Nanobody design against a Rhodobacterales PD-(D/E)XK endonuclease-like domain-containing protein

Target sequence: MQKFSAHFDYETAARARGHRHIAGVDEVGRGPLAGPVTAAAVTRSLPDWTFRPAPLLPREVVALSPSDLGGAKSLPGEPPSPDAAVRARGTALHLLLERLPSLDRADWQGQAAALIPDPVLAADVLAEARAVLDDPTLGFLFAPDTLAEVAVTGLWLGRPVTGSIDRLIVTPDRVLIVDYKSNAVIPPDPASVPEGILRQLGAYAQVLGQIYPDRRIETAVLWTRAPWFMSLPPGIVRGALSRATIPRATIP

Starting nanobody, numbered sequentially along the chain: EVQLVESGGGLVQPGGSLTLSCAASGFTFSNSYMAWYRQAPGKKRELVAGIYKNGYTNYADSVKGRFTISRDNAKNSVYLQMNSLRAEDTAVYYCAAIEQSPDYWEPSKKYWGQGTLVTVSS

Here is the predicted structure of the unmutated complex.
Amino acid sequence: MQKFSAHFDYETAARARGHRHIAGVDEVGRGPLAGPVTAAAVTRSLPDWTFRPAPLLPREVVALSPSDLGGAKSLPGEPPSPDAAVRARGTALHLLLERLPSLDRADWQGQAAALIPDPVLAADVLAEARAVLDDPTLGFLFAPDTLAEVAVTGLWLGRPVTGSIDRLIVTPDRVLIVDYKSNAVIPPDPASVPEGILRQLGAYAQVLGQIYPDRRIETAVLWTRAPWFMSLPPGIVRGALSRATIPRATIP
Amino acid sequence: EVQLVESGGGLVQPGGSLTLSCAASGFTFSNSYMAWYRQAPGKKRELVAGIYKNGYTNYADSVKGRFTISRDNAKNSVYLQMNSLRAEDTAVYYCAAIEQSPDYWEPSKKYWGQGTLVTVSS
């Protein structure tokens, strides 16, 4: 018997995310586990393939991360490489946006304090998270049937690609991939988005298109500081991905 | 029907100041990104300044410290205060709006005003 409610399967997979490593690598669009982590797609009953290494090489090939495909990640007026404090702030914000939507609003401060040990950071990040979650135009992102922190794996140009999608919405005919960015300098339109961000979304779109070949794959950035939801035209993310160069495979 | 009506352009001497206004109607102003663009003769239209619904702003490097964008949601208006004007600021200035789509599967809609001319010359 393989009956799972779509909502229940999603919540189970999302809650187990932190313990999963997606290394199952088959050619795209085939095999029982080509998209089991996007099983966010609900019908995934077992995440076993998420622990399989890439079977095509005698040694494990280091999987590419969509966030590591090169290109600028920030606009002029921001540091070219974020320091540890900026990275920690971004990680903390992603964690709150993952965890808080399922809680009553009254519990948010307590949960933020429990999840983020530095109380100054917790207060700062919670303020930004509240601005996002309380924005009435963004409610669709956090509806109960949407997916958070979806671990995905696939192939791009023969290399394993693995990563985690911040928010994923799957319908019978469409898939929306949303990445959160807490950049201090926010571009005004998709043409101005830093290349490295476009490559990241392009890679996710490539993987999801392999998992859902009959669905329209859409990508967006949520600029959390505004907050502002920015849909990305498919051509821009495909173009950016096509300009990416593959790092040499290495064994860790 | 969406309308963006700019005003406040004119002739001003170098080092002078000017305030542009844009009155908006026909869309949800309070949920829109508002911006000023400019286009000098023979050049591409470029972003000058933008302001998000929560007051967060961005500026072109060439105008930082000299120009200030602001908005008044009660009056559905956006303003550009231009100080320390230079000859290279001479352009047609356009008000623009990007309205967040209520259907997240649809692209946001972008609207343009007709423009107001700013000439900086002695």
């Amino acid at each position: 018997m393989q009956k799972f409610s779509a909502h229940f399967d999603y919540e189970t997979a999302a809650r187990a995310r932190g313990h999963r490593h997606i290394a199952g690598v088959d050619e795209v669009g085939r095999g029982p586990l080509a998209g089991p982590v996007t099983a966010a797609a609900v019908t995934r009953s077992l995440p076993d393939w998420t622990f399989r290494p890439a079977p095509l090489l005698p040694r494990e090939v280091v999987a590419l991360s969509p966030s590591d495909l090169g290109g600028a990640k920030s606009l002029p007026g921001e540091p070219p490489s974020p320091d540890a404090a900026v990275r920690a702030r971004g990680t903390a914000l992603h964690l709150l946006l993952e965890r808080l939507p399922s809680l009553d609003r009254a519990d948010w401060q307590g949960q933020a304090a429990a999840l983020i040990p530095d109380p100054v950071l917790a207060a700062d990040v919670l303020a930004e998270a509240r601005a996002v979650l309380d924005d009435p135009t963004l409610g669709f992102l956090f509806a109960p049937d949407t997916l958070a922190e979806v671990a995905v794996t696939g192939l791009w140009l023969g290399r394993p690609v693995t990563g985690s999608i911040d928010r994923l919405i799957v319908t019978p005919d469409r898939v929306l991939i949303v990445d959160y960015k807490s950049n201090a300098v926010i571009p005004p339109d998709p043409a101005s988005v830093p290349e490295g961000i476009l490559r990241q979304l392009g890679a996710y779109a490539q993987v999801l298109g392999q998992i859902y070949p009959d669905r329209r794959i859409e990508t967006a950035v949520l600029w959390t500081r505004a907050p502002w939801f920015m849909s990305l035209p498919p051509g821009i993310v495909r173009g950016a991905l096509s300009r990416a160069t593959i790092p040499r495979a290495t064994i860790p | 029907e969406v309308q963006l009506v700019e005003s406040g352009g004119g002739l001003v001497q170098p080092g002078g100041s000017l305030t542009l206004s844009c009155a908006a109607s026909g869309f949800t102003f309070s949920n829109s990104y508002m911006a000023w663009y400019r286009q000098a003769p023979g050049k591409k239209r470029e972003l000058v300044a933008g302001i998000y619904k929560n007051g967060y702003t961005n500026y072109a490097d060439s105008v930082k410290g000299r120009f200030t964008i602001s908005r008044d949601n009660a009056k559905n208006s956006v303003y550009l205060q231009m100080n320390s004007l230079r000859a290279e600021d001479t352009a047609v200035y356009y008000c623009a709006a990007i309205e967040q789509s209520p259907d997240y599967w649809e692209p946001s809609k972008k609207y343009w005003g007709q423009g107001t001319l700013v000439t900086v010359s002695s």

All structures and outcomes here are computational predictions, untested by experiment.

1. I98R/Y104G changes two residues in the binder's CDR3. I98 rests against target W228, and Y104 covers target F140, I169 and L176. Binding with I98R/Y104G is predicted to improve, and this design becomes the parent for further changes. R98 still meets W228, G104 only grazes target F140 and F229, and binder W105 picks up target I169. These contacts do not explain the gain, and this design alone cannot separate the two changes.

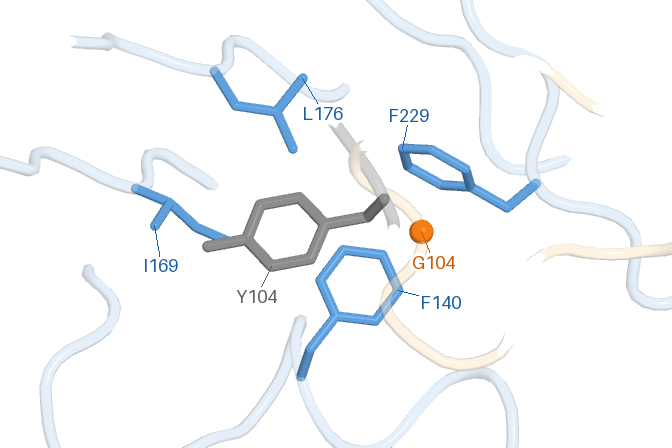
Y104G beside target F140, I169, L176 and F229, with the old side chain in gray, the new residue in orange and the target in blue. In every panel, a dashed line is a polar contact in that particular model; the discussion ignores those that don't recur across predictions.

2. N31S/S101P alters CDR1 and CDR3 near target T137, which N31 lies against and S101 only brushes. The variant looks like a worse binder than the parent in the prediction and is dropped. S31 leaves T137 and just reaches target W228, while P101 stays marginal. Binder Y37 and K110 gain polar contacts with target D189, but the lost packing or proline's backbone restriction may outweigh them.

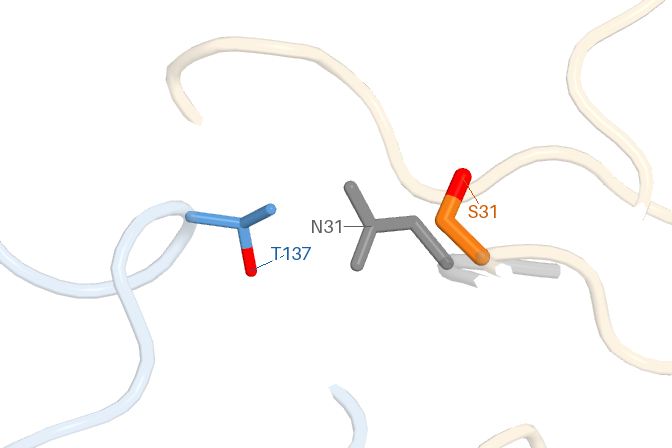
N31S shown with target T137.

3. Y52F removes a hydroxyl in CDR2, where Y52 sits against target I186, A226 and W228 and hydrogen bonds to the backbone of target P187. The binder with Y52F is a far stronger predicted hit than the parent and replaces it. F52 keeps the packing without the hydrogen bond. Binder Y37 now bonds to target D189, binder N58 to the target A184 backbone, and binder Y56 reaches A226, while binder N54 and R98 give up some contacts. A plain ring may suit this largely nonpolar patch better and let its neighbours settle differently.

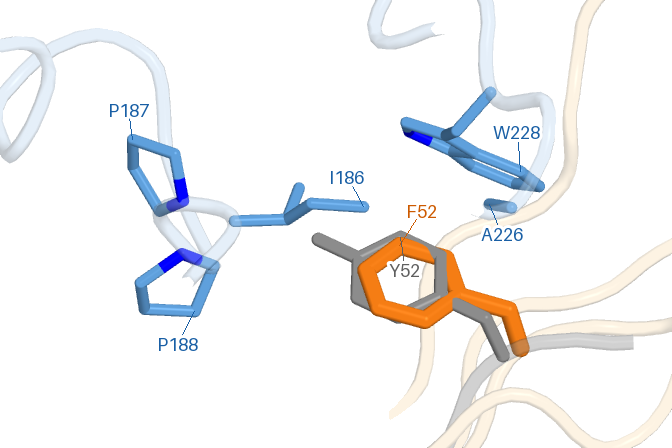
Y52F among target I186, P187, P188, A226 and W228.

4. G104Y restores the CDR3 tyrosine where glycine makes a backbone hydrogen bond to target S231. If the binder takes on G104Y, its engagement with the target is expected to be preserved. Y104 keeps that bond and adds packing against target F140, L176 and F229, apparently for no net benefit, and the parent retains glycine. This suggests that I98R supplies the gain in design 1, although the background now includes F52.

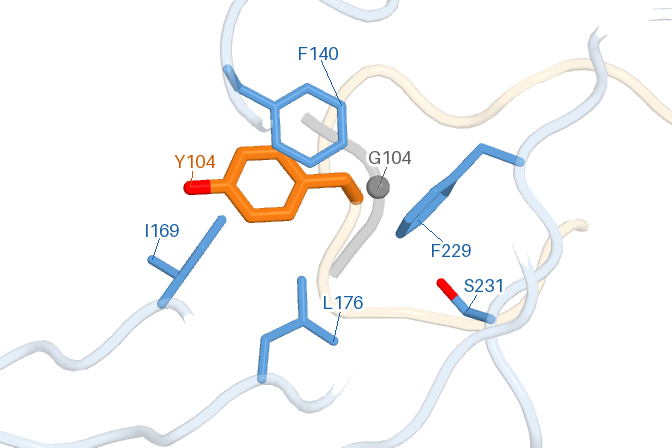
G104Y with target F140, I169, L176, F229 and S231.

5. P107A replaces a CDR3 proline that leans on target S231 and P233. This binder is predicted to bind about as strongly as the parent, which stays in place. A107 makes only a glancing contact with S231, so the proline's packing probably contributes little.

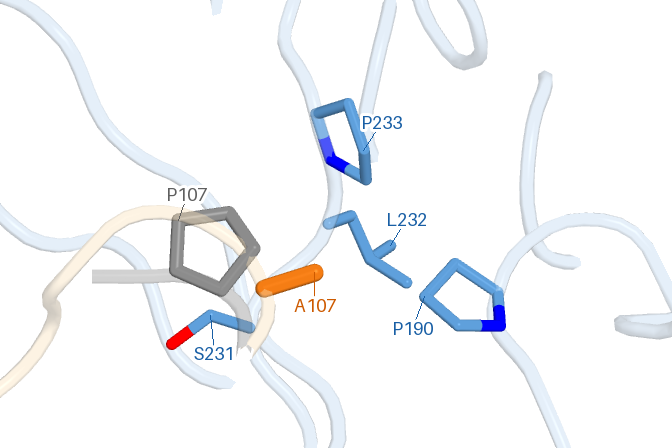
P107A near target P190, S231, L232 and P233.

6. Y33I/N58M changes CDR1 and CDR2. Y33 lies against target P188 and W228, while N58 hydrogen bonds to the target backbone at A184 and I186 and contacts V185. For the modelled complex, Y33I/N58M is a strongly affinity-reducing change, and it is discarded. I33 still meets both partners, but M58 loses the hydrogen bonds and only skims the surface. Methionine cannot replace an amide's pairing with backbone, a plausible cause, though losing the ring at 33 may also matter.

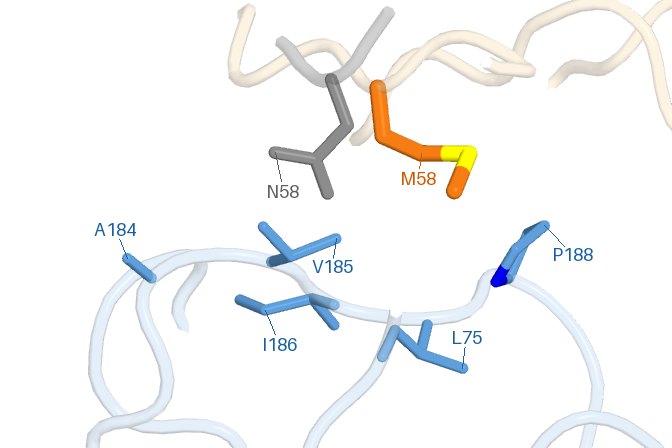
N58M alongside target L75, A184, V185, I186 and P188.

7. N58M/Q100L pairs the same CDR2 change with one in CDR3, where Q100 rests on target W228 and hydrogen bonds to target T137 and the target F229 backbone. Predicted binding with N58M/Q100L worsens sharply, so neither change is kept. M58 contacts target V185 and I186, and L100 contacts T137 and W228, but the hydrogen bonds at both positions are gone. Nonpolar contact seems a poor substitute. Both designs containing N58M fare badly, which casts suspicion on it without isolating it.

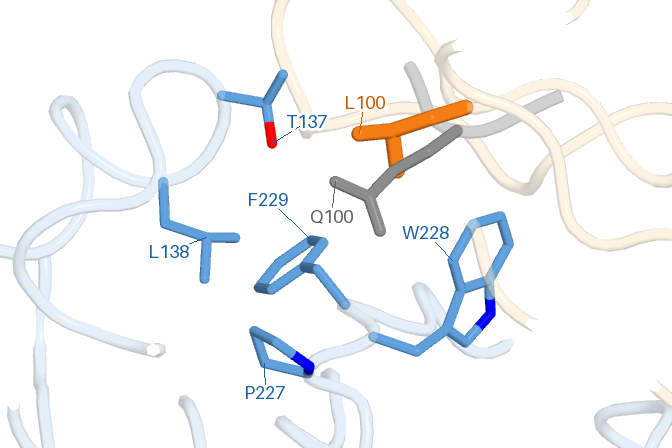
Q100L with target T137, L138, P227, W228 and F229.

8. R98K keeps the positive charge at a CDR3 position where the parent's arginine forms a salt bridge with target D189 and a hydrogen bond to the target P188 backbone. As modelled, the R98K variant looks like a far worse binder than the parent, and arginine stays. K98 loses both interactions and lies against target W228 instead. The bonds from binder Y37 to D189 and from binder N58 to target A184 also disappear. Charge alone seems insufficient, perhaps because arginine's longer reach and forked tip can engage two partners together.

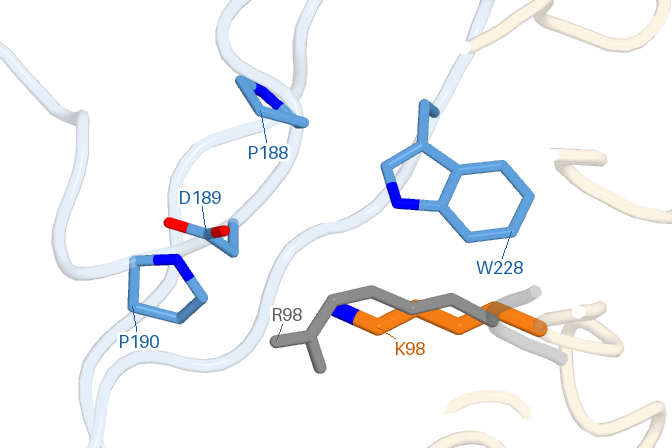
R98K among target P188, D189, P190 and W228.

9. S32I/D103N changes two lightly engaged residues: S32 in CDR1 brushes target W228, and D103 in CDR3 brushes target F140. The binder with S32I/D103N is a weaker predicted hit than the parent and is set aside. Both new residues remain marginal, but binder K53 loses its salt bridge to target D135 and its hydrogen bond to target T137. The cost may be indirect, with either change shifting nearby loops.

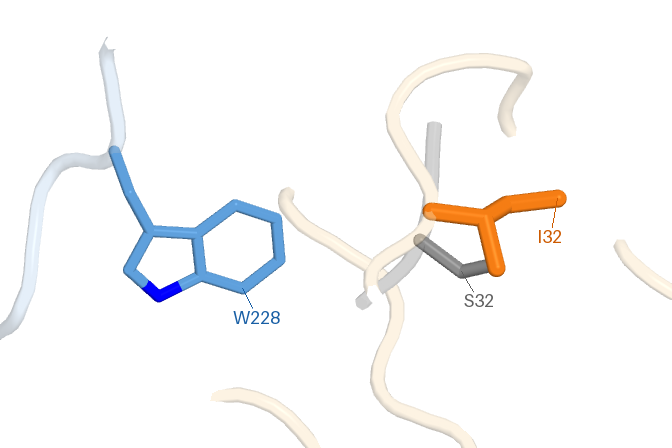
S32I next to target W228.

10. Y33F/D103P removes the hydroxyl from the CDR1 ring that meets target P188 and W228, and replaces the CDR3 aspartate at the edge of target F140. If the binder takes on Y33F/D103P, its engagement is expected to be enhanced, and this design becomes the parent. F33 keeps the same partners, while P103 settles against F140 and makes a backbone hydrogen bond to target R174. Binder S101 gains packing with target F229 and S231 and a bond to the S231 backbone, although binder Y37 and W105 lose contacts. Proline may hold CDR3 in a shape that fits this target strand.

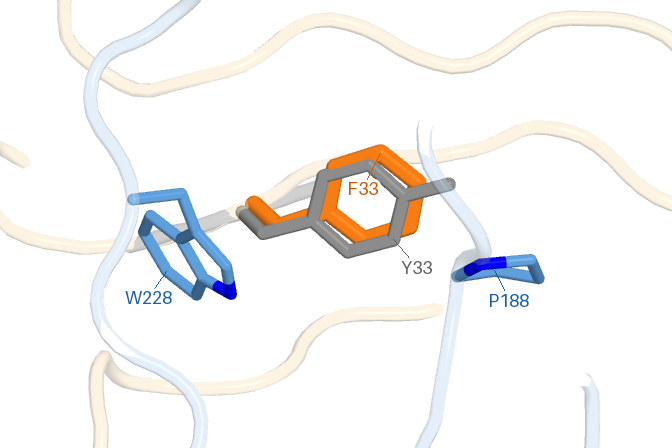
Y33F with target P188 and W228.

11. F33Y returns the hydroxyl to the ring lying against target P188 and W228. This binder is computed to bind about as strongly as the parent, which keeps F33. Tyrosine makes the same contacts, so the hydroxyl appears unimportant, pointing to D103P as the source of the gain in design 10.

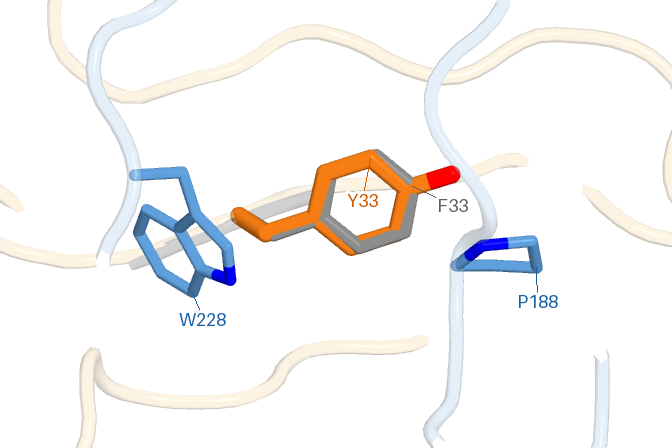
F33Y with target P188 and W228.

12. P107I puts a branched side chain in place of the CDR3 proline, which now contacts only target P233. For the modelled complex, P107I is an affinity-neutral change and is not carried forward. I107 spreads across target S231, L232 and P233. As with alanine, the amount of packing here seems to matter little.

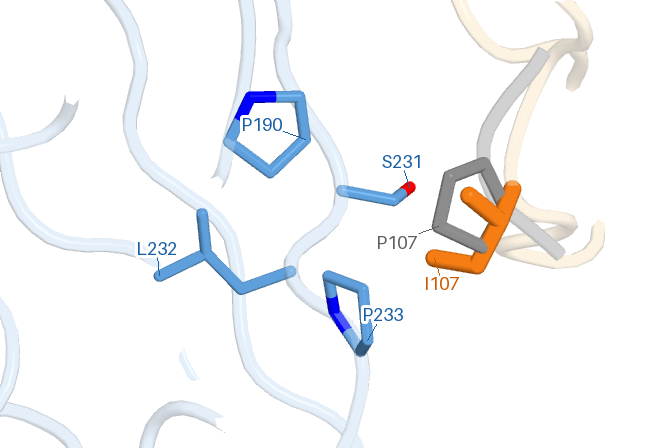
P107I near target P190, S231, L232 and P233.

13. F33W/Q100S enlarges the CDR1 ring against target P188 and W228, and shortens the CDR3 glutamine that bonds to target T137 and the target F229 backbone. Binding with F33W/Q100S is predicted to worsen, and the parent stands. W33 keeps both partners, but S100 retains only W228, and neighbouring binder S101 loses its hold on target S231. Serine is probably too short to span the glutamine's partners, though tryptophan's bulk could contribute.

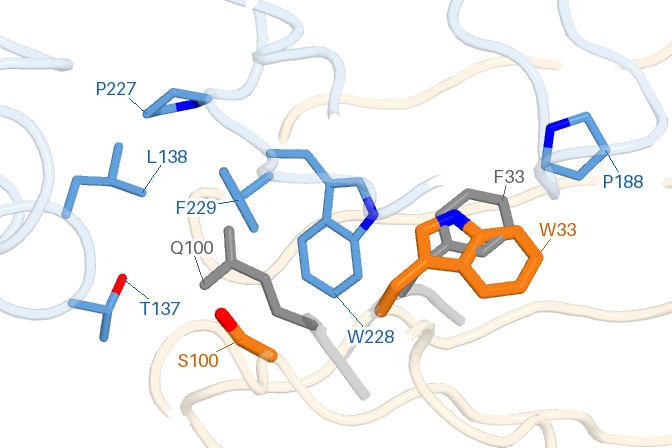
Q100S and F33W with target T137, L138, P188, P227, W228 and F229.

14. Q100N/P107G shortens that same glutamine by one carbon and removes the proline ring beside target P233. In the prediction, this variant looks like a worse binder than the parent and is dropped. N100 touches target W228 but makes neither hydrogen bond, G107 has no lasting contact, and binder S101 loses its bond to target S231. Since position 107 tolerates alanine and isoleucine, the shorter amide is the likelier cause, but glycine may also loosen the loop.

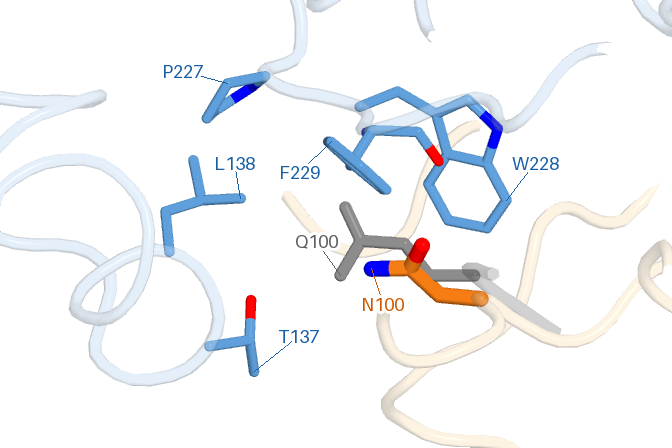
Q100N beside target T137, L138, P227, W228 and F229.

The best overall is design 10, which carries Y33F/Y52F/I98R/D103P/Y104G. It is predicted to bind far better than the starting nanobody, with a confidently modelled interface.

Final sequence: EVQLVESGGGLVQPGGSLTLSCAASGFTFSNSFMAWYRQAPGKKRELVAGIFKNGYTNYADSVKGRFTISRDNAKNSVYLQMNSLRAEDTAVYYCAAREQSPPGWEPSKKYWGQGTLVTVSS

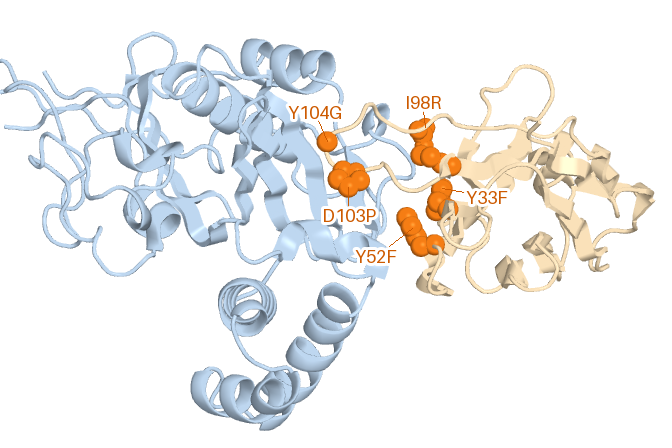
The final complex, with the target in pale blue, the binder in pale orange and side chains that differ from the start as orange spheres.

The predictions favor aromatic rings around target W228: phenylalanine at binder position 52, the clearest single gain, and phenylalanine or tyrosine at 33. Around them, they favor polar side chains of the proper reach. These are arginine at 98 near target D189, asparagine at 58 along the target backbone at A184 and I186, and glutamine at 100 between target T137 and F229. The evidence for 58 and 100 comes only from paired changes. Proline at 103 is favored against target F140, and the salt bridge from binder K53 to target D135 appears worth preserving.

The predictions argue against lysine at 98, nonpolar replacements for the amides at 58 and 100, and shorter side chains at 100. Binder positions 104 and 107 are more tolerant, but extra packing there brings no predicted gain in binding.